Variants of a minibinder against a Vibrio tetratricopeptide repeat protein

The target was a tetratricopeptide repeat protein from Vibrio, possibly a single domain of it, with the sequence: MAYWLASKVQMSTSNDKHKFWSTHILGIASQYAGDMGGAERAYLQSQDYGCELSLSFSLQHLGKLNVELGNYELAEKQFIEALAIRTKLKRTDLIDSTNRAIQGLQKLRT

The site was a largely helical surface of aromatic, aliphatic and charged residues. A 70-residue minibinder engaged it through its second and third helices and the loop between them, and began with the sequence: SSEEIKKMSMPEKKALSKKLDARIDELNVKVDSVTAPLGKSEKALKEIRELVAEITVLMNIAFQVIAAMQ

Backbone model:
């Protein structure tokens, strides 16, 4: 369902915002359906359409995916990179989200 | 509802597209916020599924509006 939507949008529109969000939601849907490989591919693909803000969303969700997979060092790197972008862009709502993810990861490691 | 969208004026289509984009953006910020890297939580999983479902519906409508502008 989400894959079909993302594919259809990419074929019918050149709007990078819609291409990003379609591919990004495919990643989320895949991850929470248990398809971790599909999720990873979708998050990485979404980076092709993005501005820097879009990259921060992709990194945050890749980090969360890697927490689920037990890859805590990689997850931390991805969260720190997302935080740097969100801080540069002064998006305090998103900064708060990433800080919570980092704190959650720290708690899991202890 | 694709027939209803096709019958809208161009200004109405543009206004709807802008409103859908704003709502989709808002919901994706919420998904980012509620998808903490903690262990499984039934409440969080339910909220994520509901957000994903709503975003998917809105994206489909947004696609139909853009297609109707062609």
């Amino acid at each position: 369902m989400a894959y079909w939507l993302a594919s259809k949008v990419q074929m019918s529109t050149s709007n990078d915002k819609h291409k990003f969000w379609s591919t990004h939601i495919l990643g989320i849907a895949s991850q929470y359906a248990g398809d971790m490989g599909g999720a990873e591919r979708a998050y990485l693909q979404s980076q092709d359409y993005g501005c820097e803000l879009s990259l921060s969303f992709s990194l945050q969700h890749l980090g969360k995916l890697n927490v689920e997979l037990g890859n805590y060092e990689l997850a931390e790197k991805q969260f720190i990179e997302a935080l740097a972008i969100r801080t540069k862009l002064k998006r305090t709502d998103l900064i708060d989200s990433t800080n919570r993810a980092i704190q959650g990861l720290q708690k899991l490691r202890t | 509802s694709s027939e209803e969208i096709k019958k809208m004026s161009m200004p109405e289509k543009k206004a709807l597209s802008k409103k859908l984009d704003a709502r989709i953006d808002e919901l994706n910020v919420k998904v980012d916020s509620v998808t903490a890297p903690l262990g499984k939580s039934e409440k969080a999983l339910k909220e994520i599924r509901e957000l994903v479902a709503e975003i998917t519906v809105l994206m489909n409508i947004a696609f139909q509006v853009i297609a109707a502008m062609q």

All structures and effects on binding were computed, and none was tested by experiment. Each candidate was made from the current lead, initially the starting design, and compared with it. All mutations were in the binder.

The first candidate combined D21L in helix 2 with V52E in helix 3. D21 had hydrogen-bonded to target H18, and V52 had rested against target I25 and I28. The pair was predicted to be severely damaging. L21 found no stable partner, while E52 lay against target I25 and A29. Both the lost hydrogen bond and a charge on a nonpolar surface could have contributed.

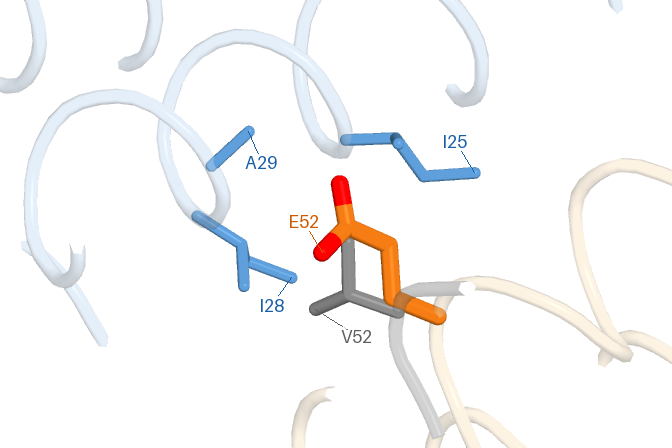
V52E beside target I25, I28 and A29, with the old side chain in gray, the new one in orange and target residues in blue. The close-ups each come from a single predicted structure, whose polar contacts are dashed; some don't hold up in repeat predictions, and the text doesn't count them.

D32T and I48V came next. In helix 2, D32 had formed a salt bridge with target R86 and hydrogen bonds with target Q60, K64 and S97, while I48 in helix 3 had touched target Y32. This candidate was inferior by the score. V48 still reached Y32, but T32 retained only a contact with target F57, suggesting that the lost polar network was the greater cost.

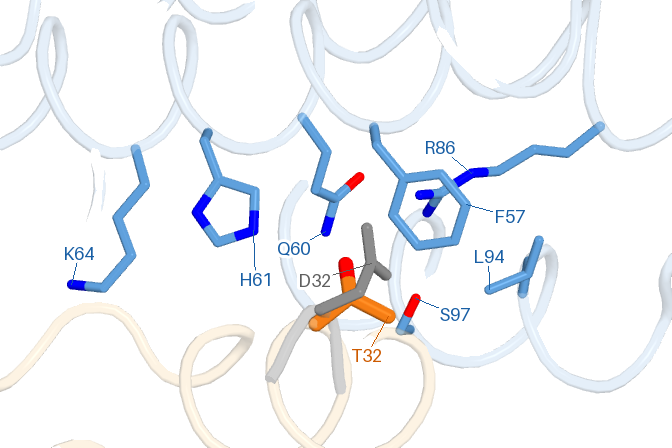
D32T with target residues including F57, Q60, R86 and S97.

M59I altered a helix 3 residue that had lain against target L5, W21 and S22. It was predicted to be beneficial and gave the new lead. I59 contacted target W21 and I25, and binder N28, V29 and L38 gained contacts elsewhere. The less flexible, branched side chain probably fitted this hydrophobic patch better.

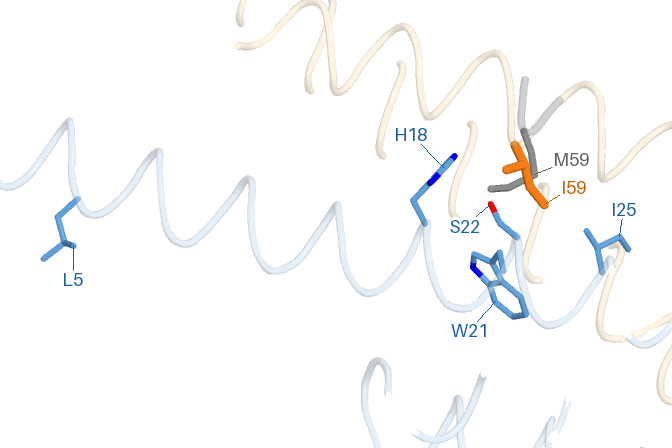
M59I with target L5, H18, W21, S22 and I25.

I48M replaced the isoleucine beside target Y32. The prediction was deleterious. M48 reached target I28 as well as Y32, but the salt bridges of helix 2 were rearranged, and the one to target R91 disappeared. This shift, or the flexibility of methionine, may have outweighed the added contact.

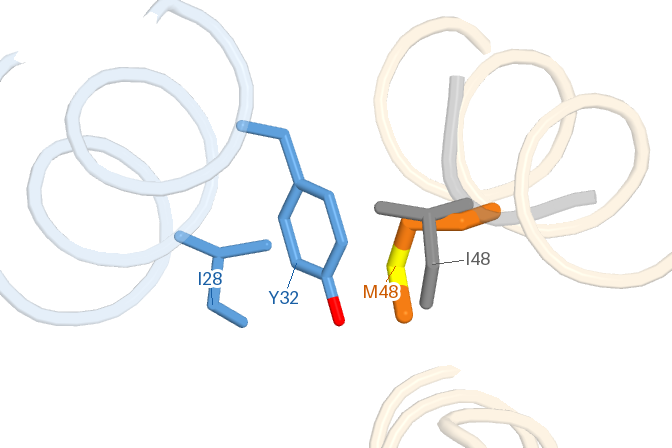
I48M with target I28 and Y32.

D21V was paired with the loop mutation L38V. In the current lead, D21 formed a salt bridge with target K17, and L38 touched target Y32. The result was markedly inferior by the score. V21 only grazed target K17 and W21, and V38 lay against target G104 and L108. Loss of the charge pair was a plausible cause, although the two mutations were not separated.

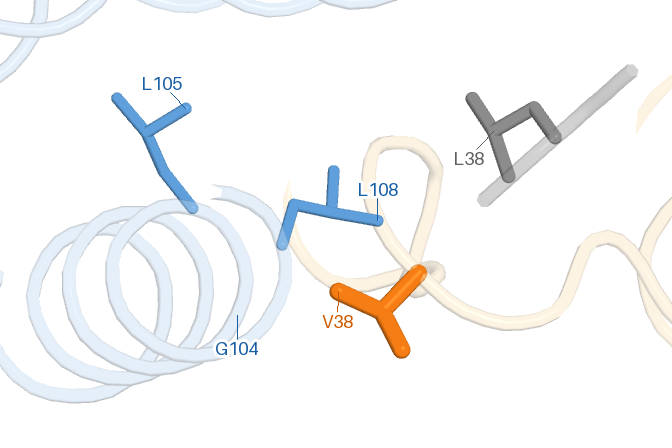
L38V with target G104, L105 and L108, the old binder superimposed on the new pose.

Another candidate carried D25E in helix 2 and F63I in helix 3. D25 had paired with target R91 while sitting near the like charge of target D93, and F63 had no persistent contact in the current lead. Predicted to be advantageous together, both mutations were carried forward. E25 kept the salt bridge and reached target W21, and I63 met target H18. The longer acid may have eased repulsion, and isoleucine may have fitted better than the ring, but neither could be credited alone.

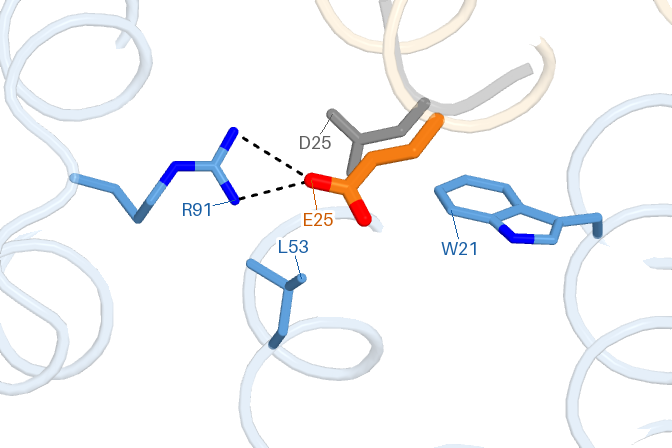
D25E with target W21, L53 and R91.

I66S changed a residue late in helix 3 that had only brushed target H18. It was predicted to be neutral, and the lead was unchanged. S66 made similarly marginal contact with target N15 and H18, consistent with a position at the rim of the interface.

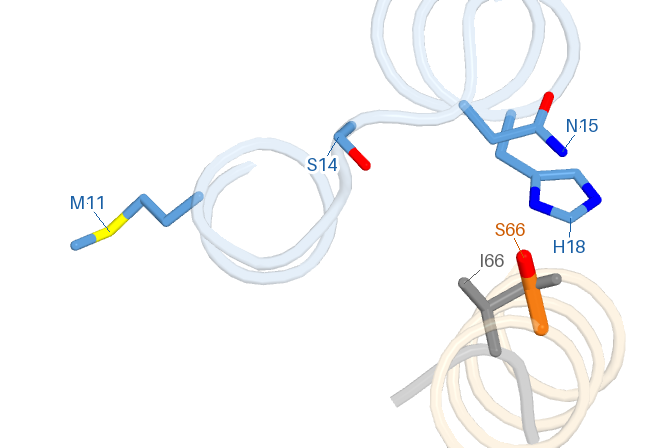
I66S with target M11, S14, N15 and H18.

In helix 2, I24T replaced a side chain lying against target W21. This single mutation was predicted to be strongly deleterious. T24 still touched W21, so the contacts did little to explain the size of the effect. A smaller, more polar residue may have covered the indole ring less well.

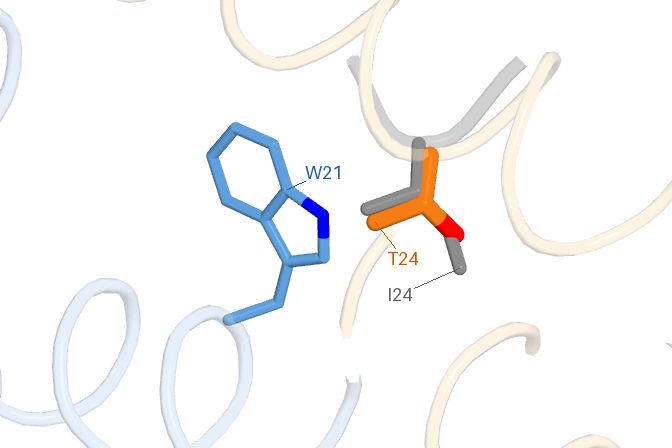
I24T with target W21.

V52F enlarged a residue that touched target I25 in the current lead. By the score, it was inferior. F52 contacted target I28 and A29 instead, and binder I63 lost its contact with target H18. The ring may have been too bulky for helix 3 to sit closely.

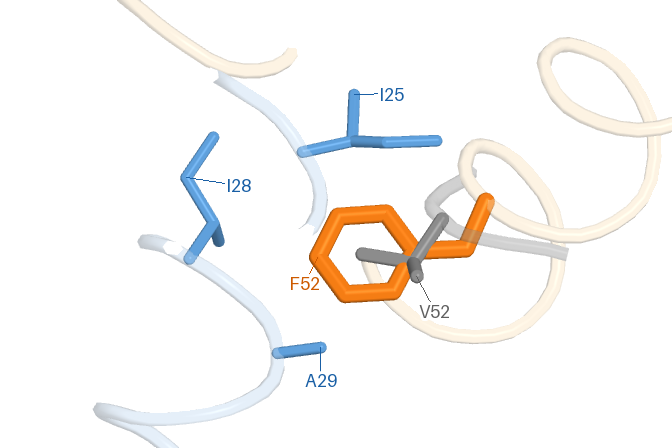
V52F with target I25, I28 and A29.

K40L was then combined with I66S. In the loop, K40 had contacted target Y32 and formed a salt bridge with target E68, whereas I66 had skimmed target H18. The combination was superior by the score and became the current lead. L40 kept the Y32 contact without the salt bridge, S66 stayed peripheral, and binder D32 exchanged a hydrogen bond to target Q60 for one to target H61. Because I66S alone had been neutral, the gain probably came from K40L, perhaps because leucine better suited the tyrosine ring.

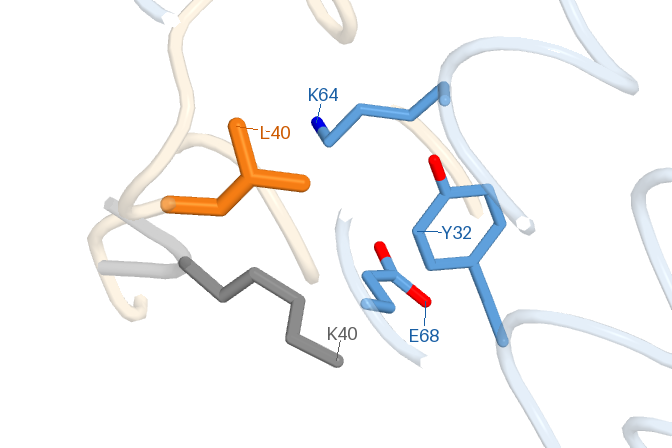
K40L with target Y32, K64 and E68.

E25W and T35D both lay in helix 2. E25 had contacted target W21 and R91, while T35 had touched target Y32 and made a backbone hydrogen bond with target K64. The pair was predicted to be damaging. Binder W25 spread over target F20, W21, L53 and F57, and D35 added hydrogen bonds to target Y32 and H61 and a salt bridge to K64. These gains may not have repaid the lost R91 salt bridge or the cost of partly burying an aspartate.

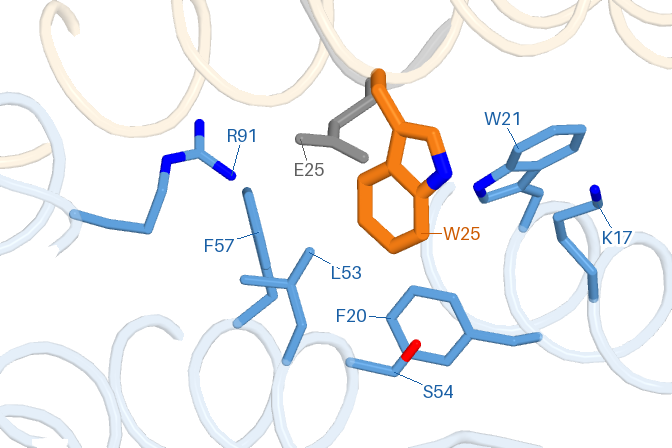
E25W with target residues including F20, W21, L53, F57 and R91.

D21W was introduced with R49K. D21 had made a salt bridge to target K17 and a hydrogen bond to target H18, while R49 in helix 3 had no lasting partner. This candidate was inferior to the current lead by the score. The new tryptophan lay against target K17, H18 and W21, and K49 remained unengaged. Aromatic packing apparently did not replace the polar bonds of the aspartate.

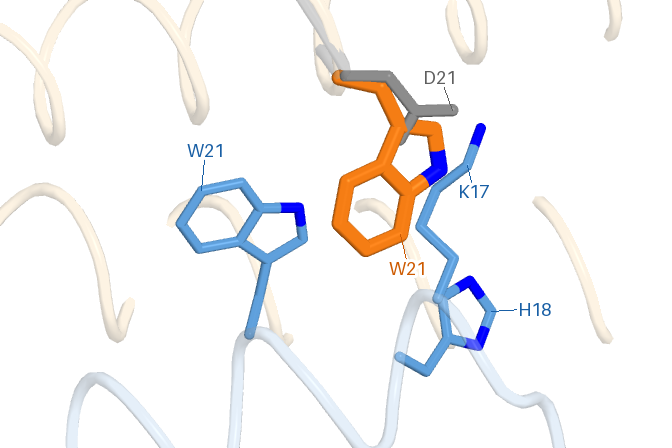
D21W with target K17, H18 and W21.

L38V and I55R altered residues that had touched target V67, G104 and L108 from the loop and target I25 from helix 3, respectively. Together they were predicted to be highly damaging. V38 retained only L108, and R55 remained against I25. Reduced loop packing and a charge beside a nonpolar residue were both plausible causes.

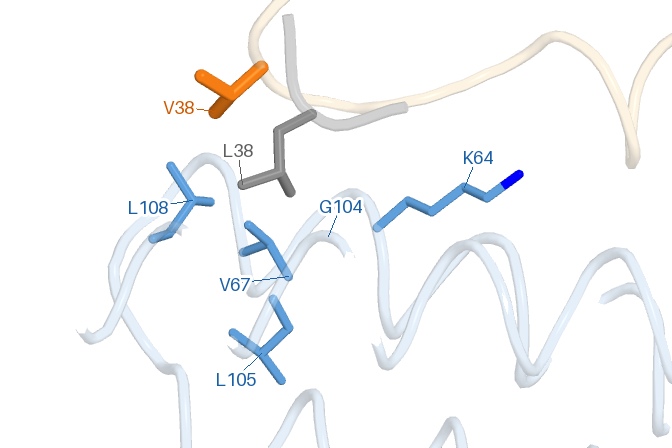
L38V with target K64, V67, G104, L105 and L108.

D32N was accompanied by I55K. D32 had bonded to target H61 and R86 and touched target F57 and L94, while I55 had rested on target I25. The candidate was far inferior by the score. N32 hydrogen-bonded to target R86 and S97 but could not form a salt bridge, and K55 stayed beside I25. Either the charge removed or the charge added could have been responsible.

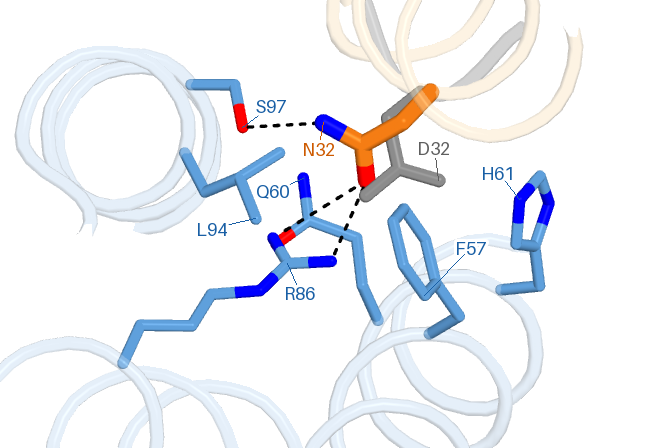
D32N with target residues including F57, H61, R86 and S97.

S33Y in helix 2 was combined with I63M. S33 had hydrogen-bonded to target R100, and I63 had touched target T13 and H18. The mutations were predicted to be tolerated, with no clear gain, and were not retained. Y33 kept a hydrogen bond to R100 and packed against it and target S97, while M63 touched only H18. Small opposing effects may have cancelled, or both positions may have been permissive of these residues.

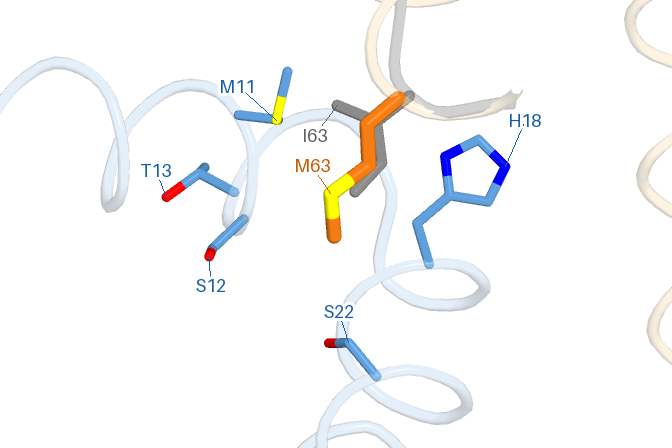
I63M with target residues including T13, H18 and S22.

V29L and I63N changed a helix 2 residue lying against target D93 and L94 and the isoleucine beside target T13 and H18. The predicted effect was strongly deleterious. L29 kept the same partners, N63 hydrogen-bonded to target S14 and H18, and binder I59 lost its contact with target I25. The polar residue may have disturbed the packing of helix 3, although crowding by L29 could not be excluded.

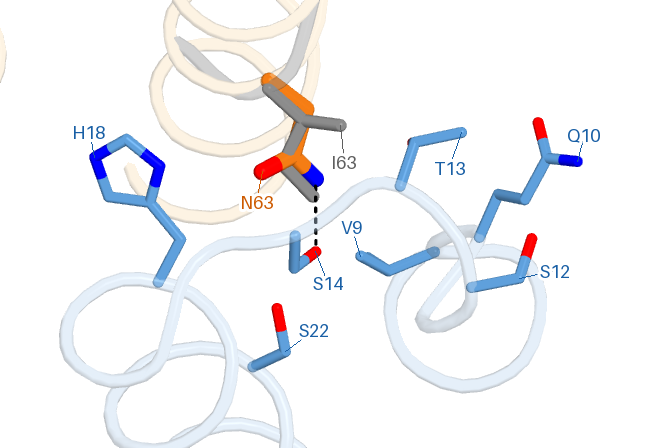
I63N with target residues including T13, S14 and H18.

The best design carried D25E, K40L, M59I, F63I and I66S. It was far superior to the starting design by the score, and its interface was predicted with confidence. Its sequence was: SSEEIKKMSMPEKKALSKKLDARIEELNVKVDSVTAPLGLSEKALKEIRELVAEITVLINIAIQVSAAMQ

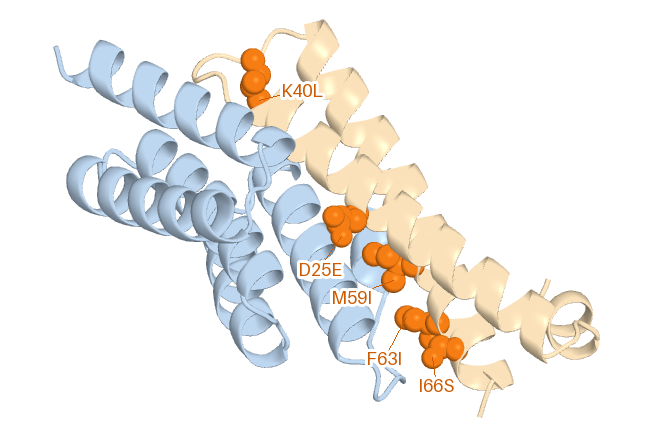
The whole final complex, with the target in pale blue, the binder in pale orange and side chains that differ from the start as orange spheres.

Overall, the predictions favored aliphatic side chains of moderate size along the target strip formed by W21, I25, I28 and Y32. Single mutations supported isoleucine at binder positions 24, 48 and 59 and valine at 52. Paired mutations suggested leucine at 38 and 40, isoleucine at 55, and isoleucine or methionine at 63. Around this core, the models favored binder acids facing target bases, with D21 at K17, E25 at R91 and D32 at R86, although this evidence also came from paired mutations. Binder position 66 accepted serine, and 33 appeared to accept tyrosine. The predictions disfavored removing those acids, placing charges against target I25, putting threonine at binder position 24 and adding aromatic bulk at 52. Additional contacts alone were not a reliable sign of better predicted binding.